User: The target is protein mono-ADP-ribosyltransferase PARP15-like, from Pteriomorphia.

Target sequence: MTGSGFDMPSNWAAMDQNENIKIVTLQPADKEYQDVVEDFQTNMAGNYNSIVKMEKIQNRTLQQQYVAKKKSMDSTNTTGTKNERNLWHGTAMEAVDSINTYGFNRSYCGKNAVAYGNGVYFAANPTYSAQAQYARPDPNGNKRMYMCKVLVGEFTKGQGGMKVPPPKPGAAGGHILYDSVVDNPQSPCIFVIFHDTQAYPEYLIVFK

Starting minibinder: SRRRRRRIYLEKARMYERAAEDSFDYLERLRNGEGDPDADEEYLRELEADANTFAFRARELRRLAERLAQ

Advisor: Every structure, gain, loss and neutral effect here is a computational estimate, not a measurement.

User: Is the binder edit Ala19Leu/Arg57Lys favourable or unfavourable for binding?

Advisor: Strongly unfavourable, as predicted. In the starting design, Ala19 on helix 1 rests against target Tyr128, and Arg57 on helix 2 hydrogen-bonds to target Asn47. The mutant cannot be placed reliably, so contacts offer no explanation. The start remains the baseline.

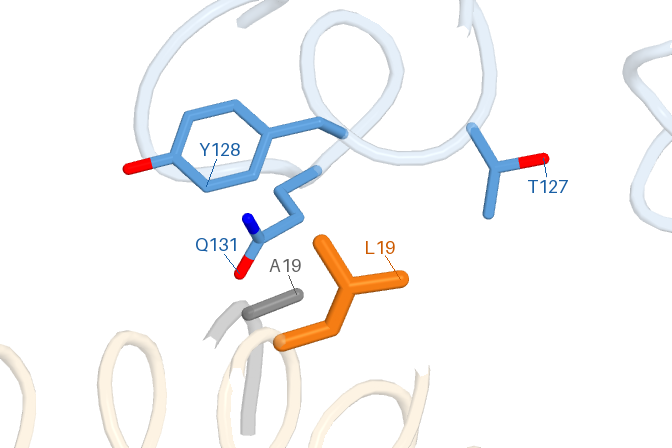
Ala19Leu, with the old side chain gray, the new one orange, and target Thr127, Tyr128 and Gln131 blue. Dashes in these pictures mark polar contacts in a single prediction; some don't hold up in repeat predictions, and the text doesn't count them.

User: Where does Met15Phe/Ala19Leu stand relative to the baseline?

Advisor: Ahead in predicted binding, so it becomes the baseline. On helix 1, Phe15 keeps methionine's contact with target Asn125 and trades Cys189 for Thr127 and Tyr128. Binder Leu19 reaches beyond target Tyr128 to Thr127 and Gln131. Larger hydrophobic side chains probably cover this patch better, though neither edit can be credited alone.

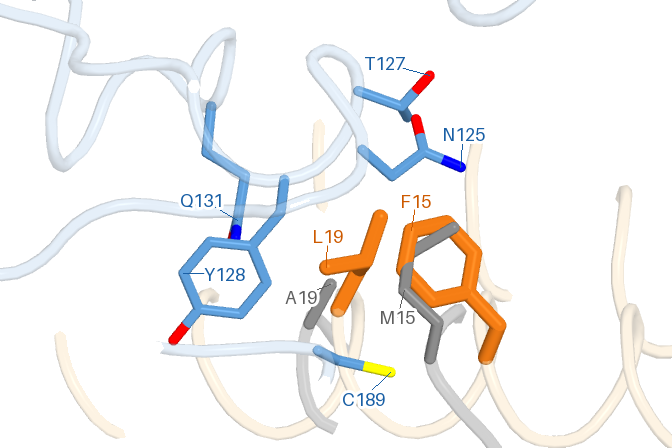
Met15Phe/Ala19Leu with target Asn125, Thr127, Tyr128, Gln131 and Cys189.

User: Is Tyr16Asp/Arg18Gln a downgrade, an upgrade or a lateral move?

Advisor: A large predicted downgrade. In the baseline's first helix, Tyr16 hydrogen-bonds to target Asn47, while Arg18 hydrogen-bonds to target Tyr116 and forms a salt bridge with Asp183. The mutant has no dependable placement; shorter side chains and the lost positive charge may be why.

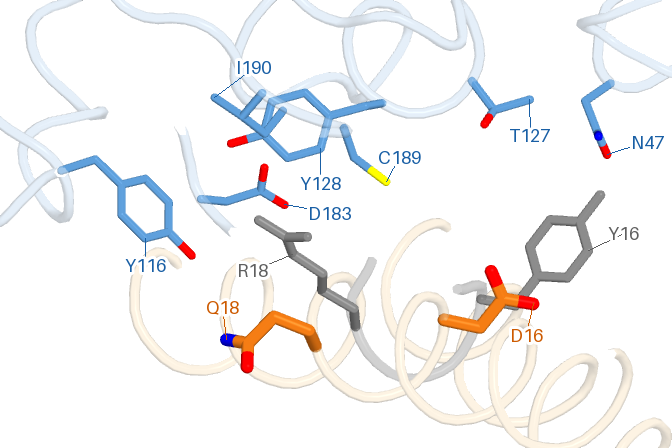
Tyr16Asp/Arg18Gln with target residues including Asn47, Tyr116 and Asp183.

User: Does Glu46Lys/Arg57Ser make this a better binder?

Advisor: No, it is predicted to be a much worse one. On helix 2, Lys46 lies against target Pro137 as glutamate does, but Ser57 loses the hydrogen bond to target Asn47. Serine is probably too short, although the charge reversal may also contribute.

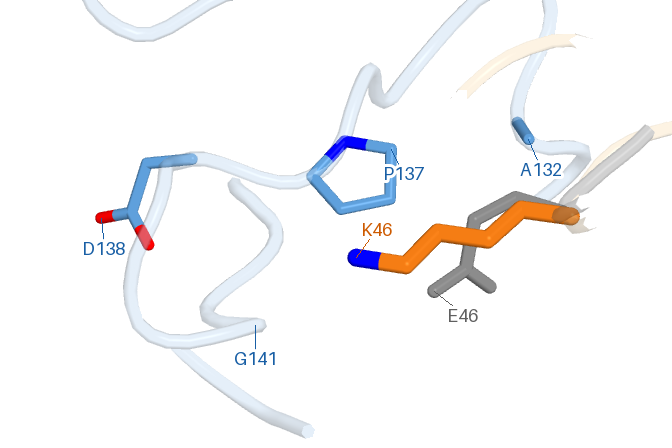
Glu46Lys with target Ala132, Pro137, Asp138 and Gly141.

User: Would the binder bind better or worse after Glu46Ala?

Advisor: Better, by prediction, and the edit joins the baseline. Glutamate sits against target Pro137, whereas alanine only grazes it and Ala132. A backbone hydrogen bond between binder Asp22 and target Gln133 also disappears, so the contacts do not explain the gain. Removing a charge beside the nonpolar proline might help.

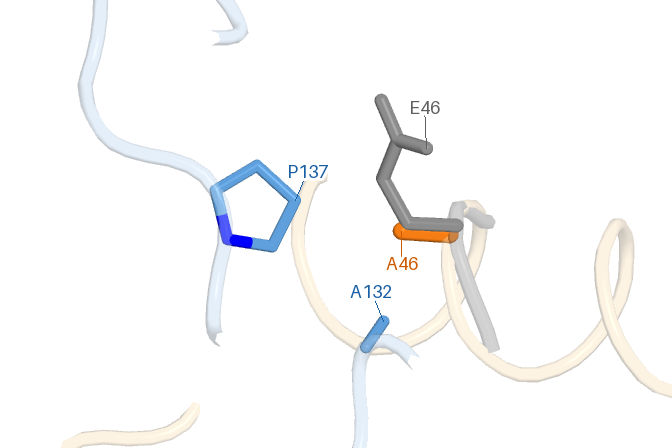
Glu46Ala with target Ala132 and Pro137.

User: Is Asp22Leu favourable or unfavourable?

Advisor: Very unfavourable for predicted binding. Asp22 on helix 1 hydrogen-bonds to target Tyr128. Leucine still touches that tyrosine, but its side chain cannot accept a hydrogen bond, which suggests that this spot needs a polar partner.

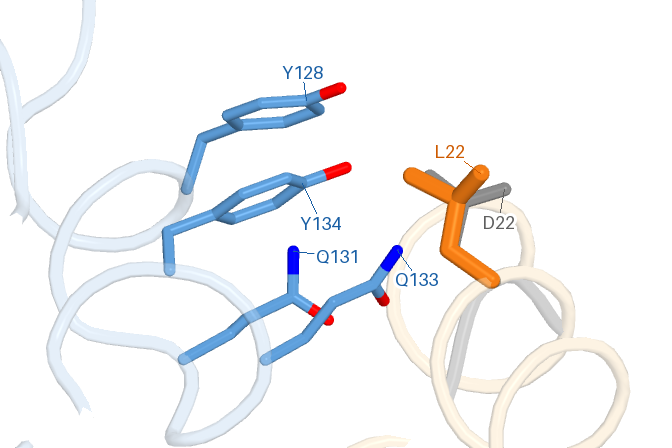
Asp22Leu with target Tyr128, Gln131, Gln133 and Tyr134.

User: Where does Arg18Asn/Leu19Ala stand against the baseline?

Advisor: Far behind in the predictions. Asn18 loses arginine's links to target Tyr116 and Asp183, and Ala19 keeps target Tyr128 but gives up Thr127 and Gln131. Binder Tyr16 also lets go of target Asn47. Both replacements seem to lack reach, though their effects cannot be separated.

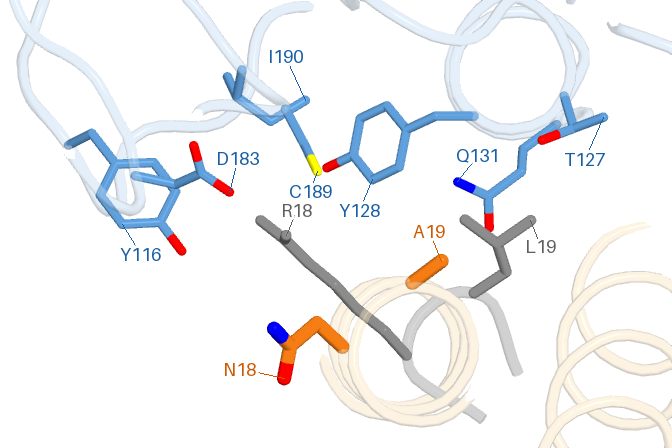
Arg18Asn/Leu19Ala with target residues including Tyr116, Thr127, Tyr128, Gln131 and Asp183.

User: Should Asp36Trp/Leu47Thr count as a downgrade, an upgrade or neither?

Advisor: A large downgrade, as modelled. Asp36 in the binder's loop forms a salt bridge with target Arg136, which the uncharged tryptophan merely brushes. On helix 2, Leu47 fits against target Ala132 and Gln133, while the smaller threonine hardly reaches Ala132. Either loss could matter.

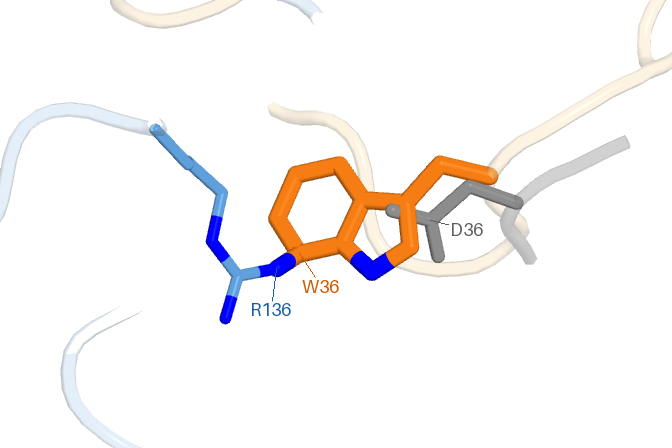
Asp36Trp with target Arg136.

User: Does Asp22Leu/Tyr26His make a better binder?

Advisor: No, a far worse one is predicted. In the baseline, Tyr26 on helix 1 hydrogen-bonds to target Asn112 and leans on Gln133. The mutant's position on the target is uncertain, so its contacts are unknown. Since Asp22Leu is very damaging alone, this says little about histidine.

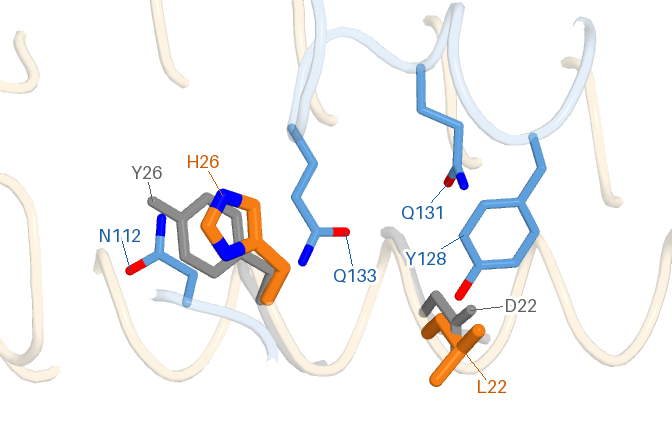
Asp22Leu/Tyr26His laid onto the earlier design's pose, with target Asn112, Tyr128, Gln131 and Gln133.

User: Would binding be better or worse after Tyr16Arg?

Advisor: Much worse, as computed. Arginine exchanges tyrosine's hydrogen bond to target Asn47 for one to the backbone of target Asn43. Binder Arg18 loses target Tyr116, and binder Leu19 loses target Gln131. A new salt bridge from binder Asp50 to target Lys143 apparently cannot offset the disturbance along helix 1.

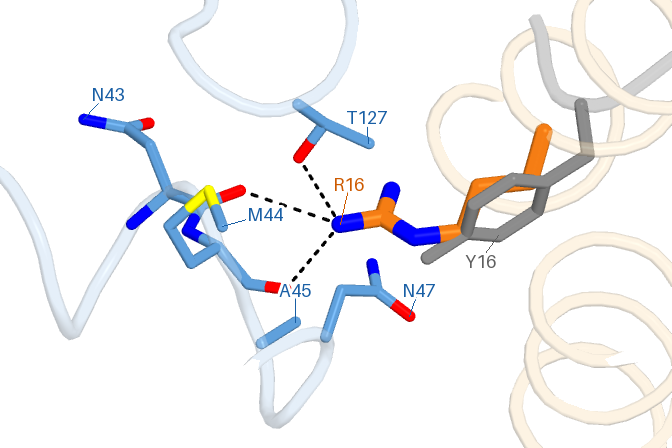
Tyr16Arg with target Asn43, Met44, Ala45, Asn47 and Thr127.

User: Is Glu28Asp favourable or unfavourable for binding?

Advisor: Neither; the prediction looks neutral, and the baseline stays. This helix 1 position makes no lasting target contact with either side chain, and the edit preserves its charge.

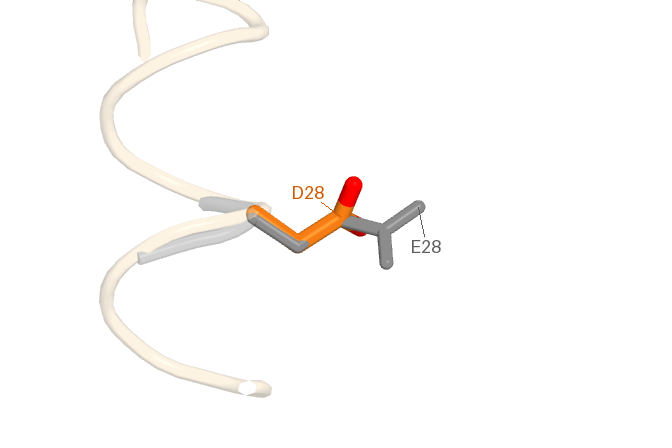
Glu28Asp, with no target residue close enough to draw.

User: Where does Phe24Arg/Arg57Lys stand relative to the baseline?

Advisor: Ahead in predicted binding, and both edits are carried forward. Position 24 on helix 1 has no stable target contact before or after, and Lys57 keeps the hydrogen bond to target Asn47. Elsewhere, binder Asp40 gains a salt bridge with target Arg136, while binder Ser23 loses a hydrogen bond to target Gln131, so the benefit may be indirect. Leu19 and Lys57 fare badly together in the first mutant, so their surroundings seem to matter.

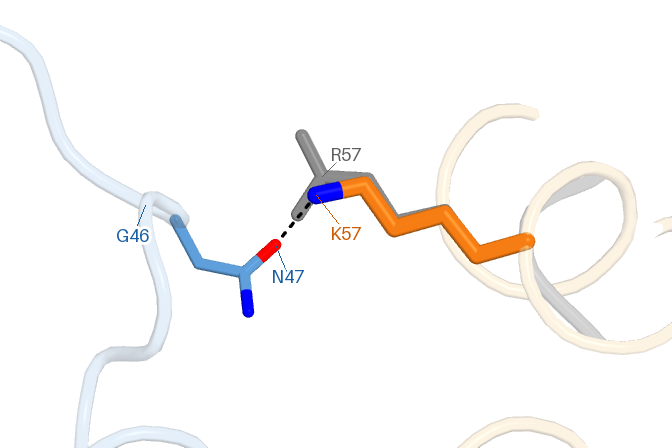
Arg57Lys with target Gly46 and Asn47.

User: Is Ala39Asn a downgrade, an upgrade or a lateral move?

Advisor: Essentially a lateral move in the predictions, and it is not kept. Ala39 in the binder's loop only skims target Arg136, and asparagine makes no consistent contact. Binder Asp36 and Asp38 lose their bonds to that arginine at no evident cost, perhaps because binder Asp40 still pairs with it.

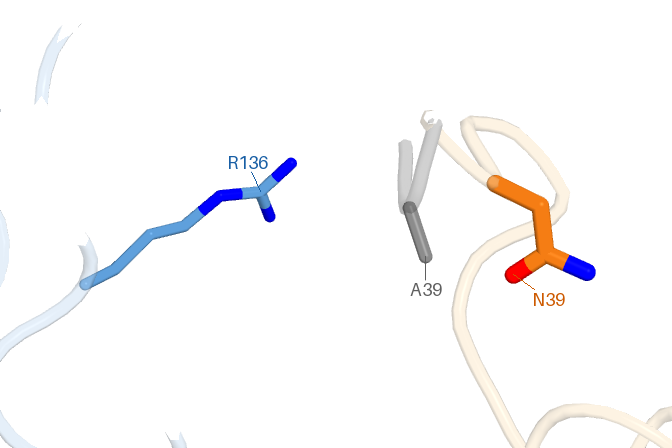
Ala39Asn with target Arg136.

User: Does Arg18Phe/Tyr43Gln make this a better binder?

Advisor: No, it is expected to be much worse. Phe18 meets target Tyr128 in place of arginine's partners, Tyr116 and Asp183. On helix 2, Tyr43 hydrogen-bonds to the target backbone at Ala132 and Gln133 and nestles against Ala132, Arg136 and Pro137; glutamine retains only Arg136. The binder's loop aspartates also release that arginine. New hydrogen bonds from binder Asp22 to target Gln131, Gln133 and Tyr134 apparently fail to compensate.

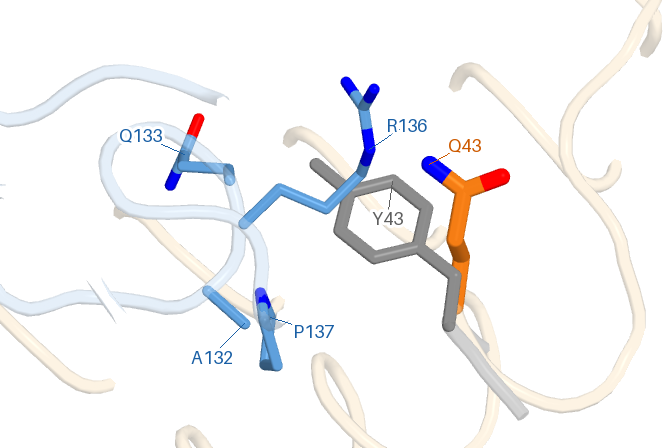
Tyr43Gln with target Ala132, Gln133, Arg136 and Pro137.

User: Would the binder bind better or worse after Phe15Tyr/Leu19His?

Advisor: Far worse, by prediction. Tyr15 touches target Cys189 instead of Asn125 and Thr127, and His19 keeps target Tyr128 and Gln131 but also loses Thr127. Binder Tyr16, Asp22 and Asp40 lose their bonds to target Asn47, Tyr128 and Arg136, respectively. Added polarity at one or both positions may spoil the fit.

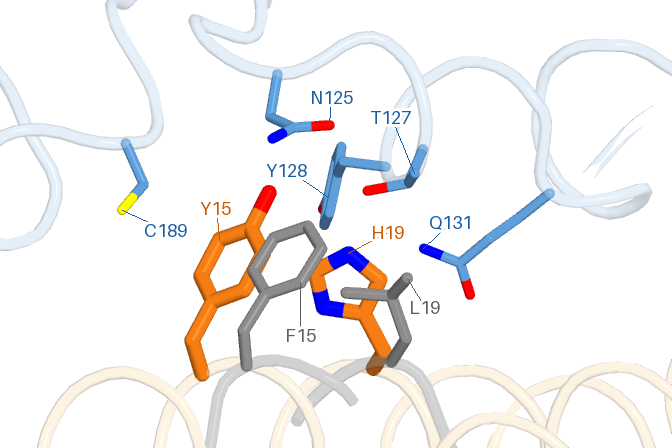
Phe15Tyr/Leu19His with target Asn125, Thr127, Tyr128, Gln131 and Cys189.

User: Is Lys57Arg favourable or unfavourable?

Advisor: Unfavourable for predicted binding, so lysine stays. Lys57 hydrogen-bonds to target Asn47, whereas arginine just grazes target Gln131 and the binder sits differently. This single reversal supports lysine in the present background, though arginine can reach Asn47 in earlier designs.

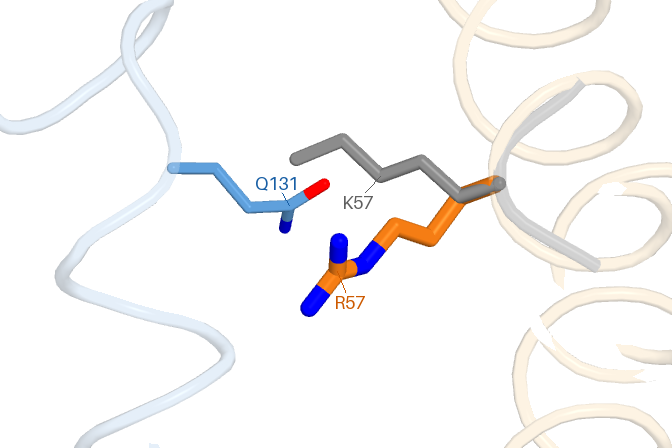
Lys57Arg with target Gln131, the old binder laid onto the new pose.

User: Which design is best overall?

Advisor: The one carrying Met15Phe/Ala19Leu/Phe24Arg/Glu46Ala/Arg57Lys. It is predicted to bind far better than the start, with a confidently modelled interface.

Final sequence: SRRRRRRIYLEKARFYERLAEDSRDYLERLRNGEGDPDADEEYLRALEADANTFAFKARELRRLAERLAQ

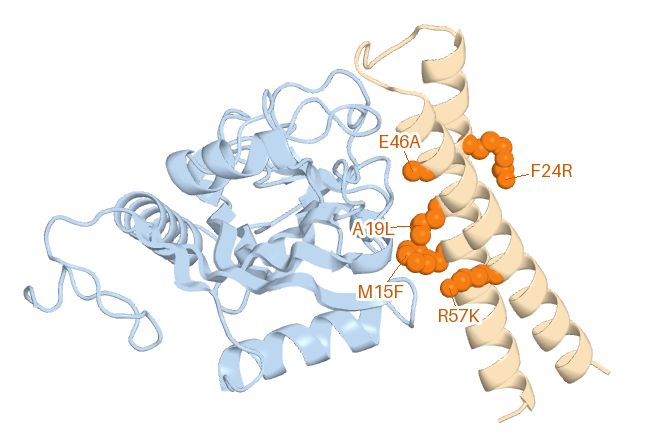
The final complex, with the target pale blue, the binder pale orange and side chains that differ from the start as orange spheres.

User: What does this target want from a binder?

Advisor: On helix 1, the predictions favour hydrophobic Phe15 and Leu19 over the target patch around Thr127. Polar partners surround them: Tyr16 for target Asn47, a long, positive Arg18 for target Tyr116 and Asp183, and hydrogen-bond-accepting Asp22 for target Tyr128. Binder Tyr26 covers target Asn112 and Gln133.

In the loop, they favour acidic residues near target Arg136, though not every bond there seems essential. On helix 2, they favour aromatic Tyr43 and hydrophobic Leu47 against target Ala132 and Gln133, a small Ala46, and Lys57 reaching target Asn47. Binder Asp50 bonds to the backbone of target Ala132 and binder Phe54 rests on target Thr127, but neither is tested by an edit.

Single edits argue against leucine at binder position 22, arginine at 16 and, in the final background, arginine at 57. Paired edits, where blame is less certain, argue against replacing Arg18 or Tyr43, making 15 and 19 more polar, shortening 19, 47 or 57, and putting tryptophan at 36.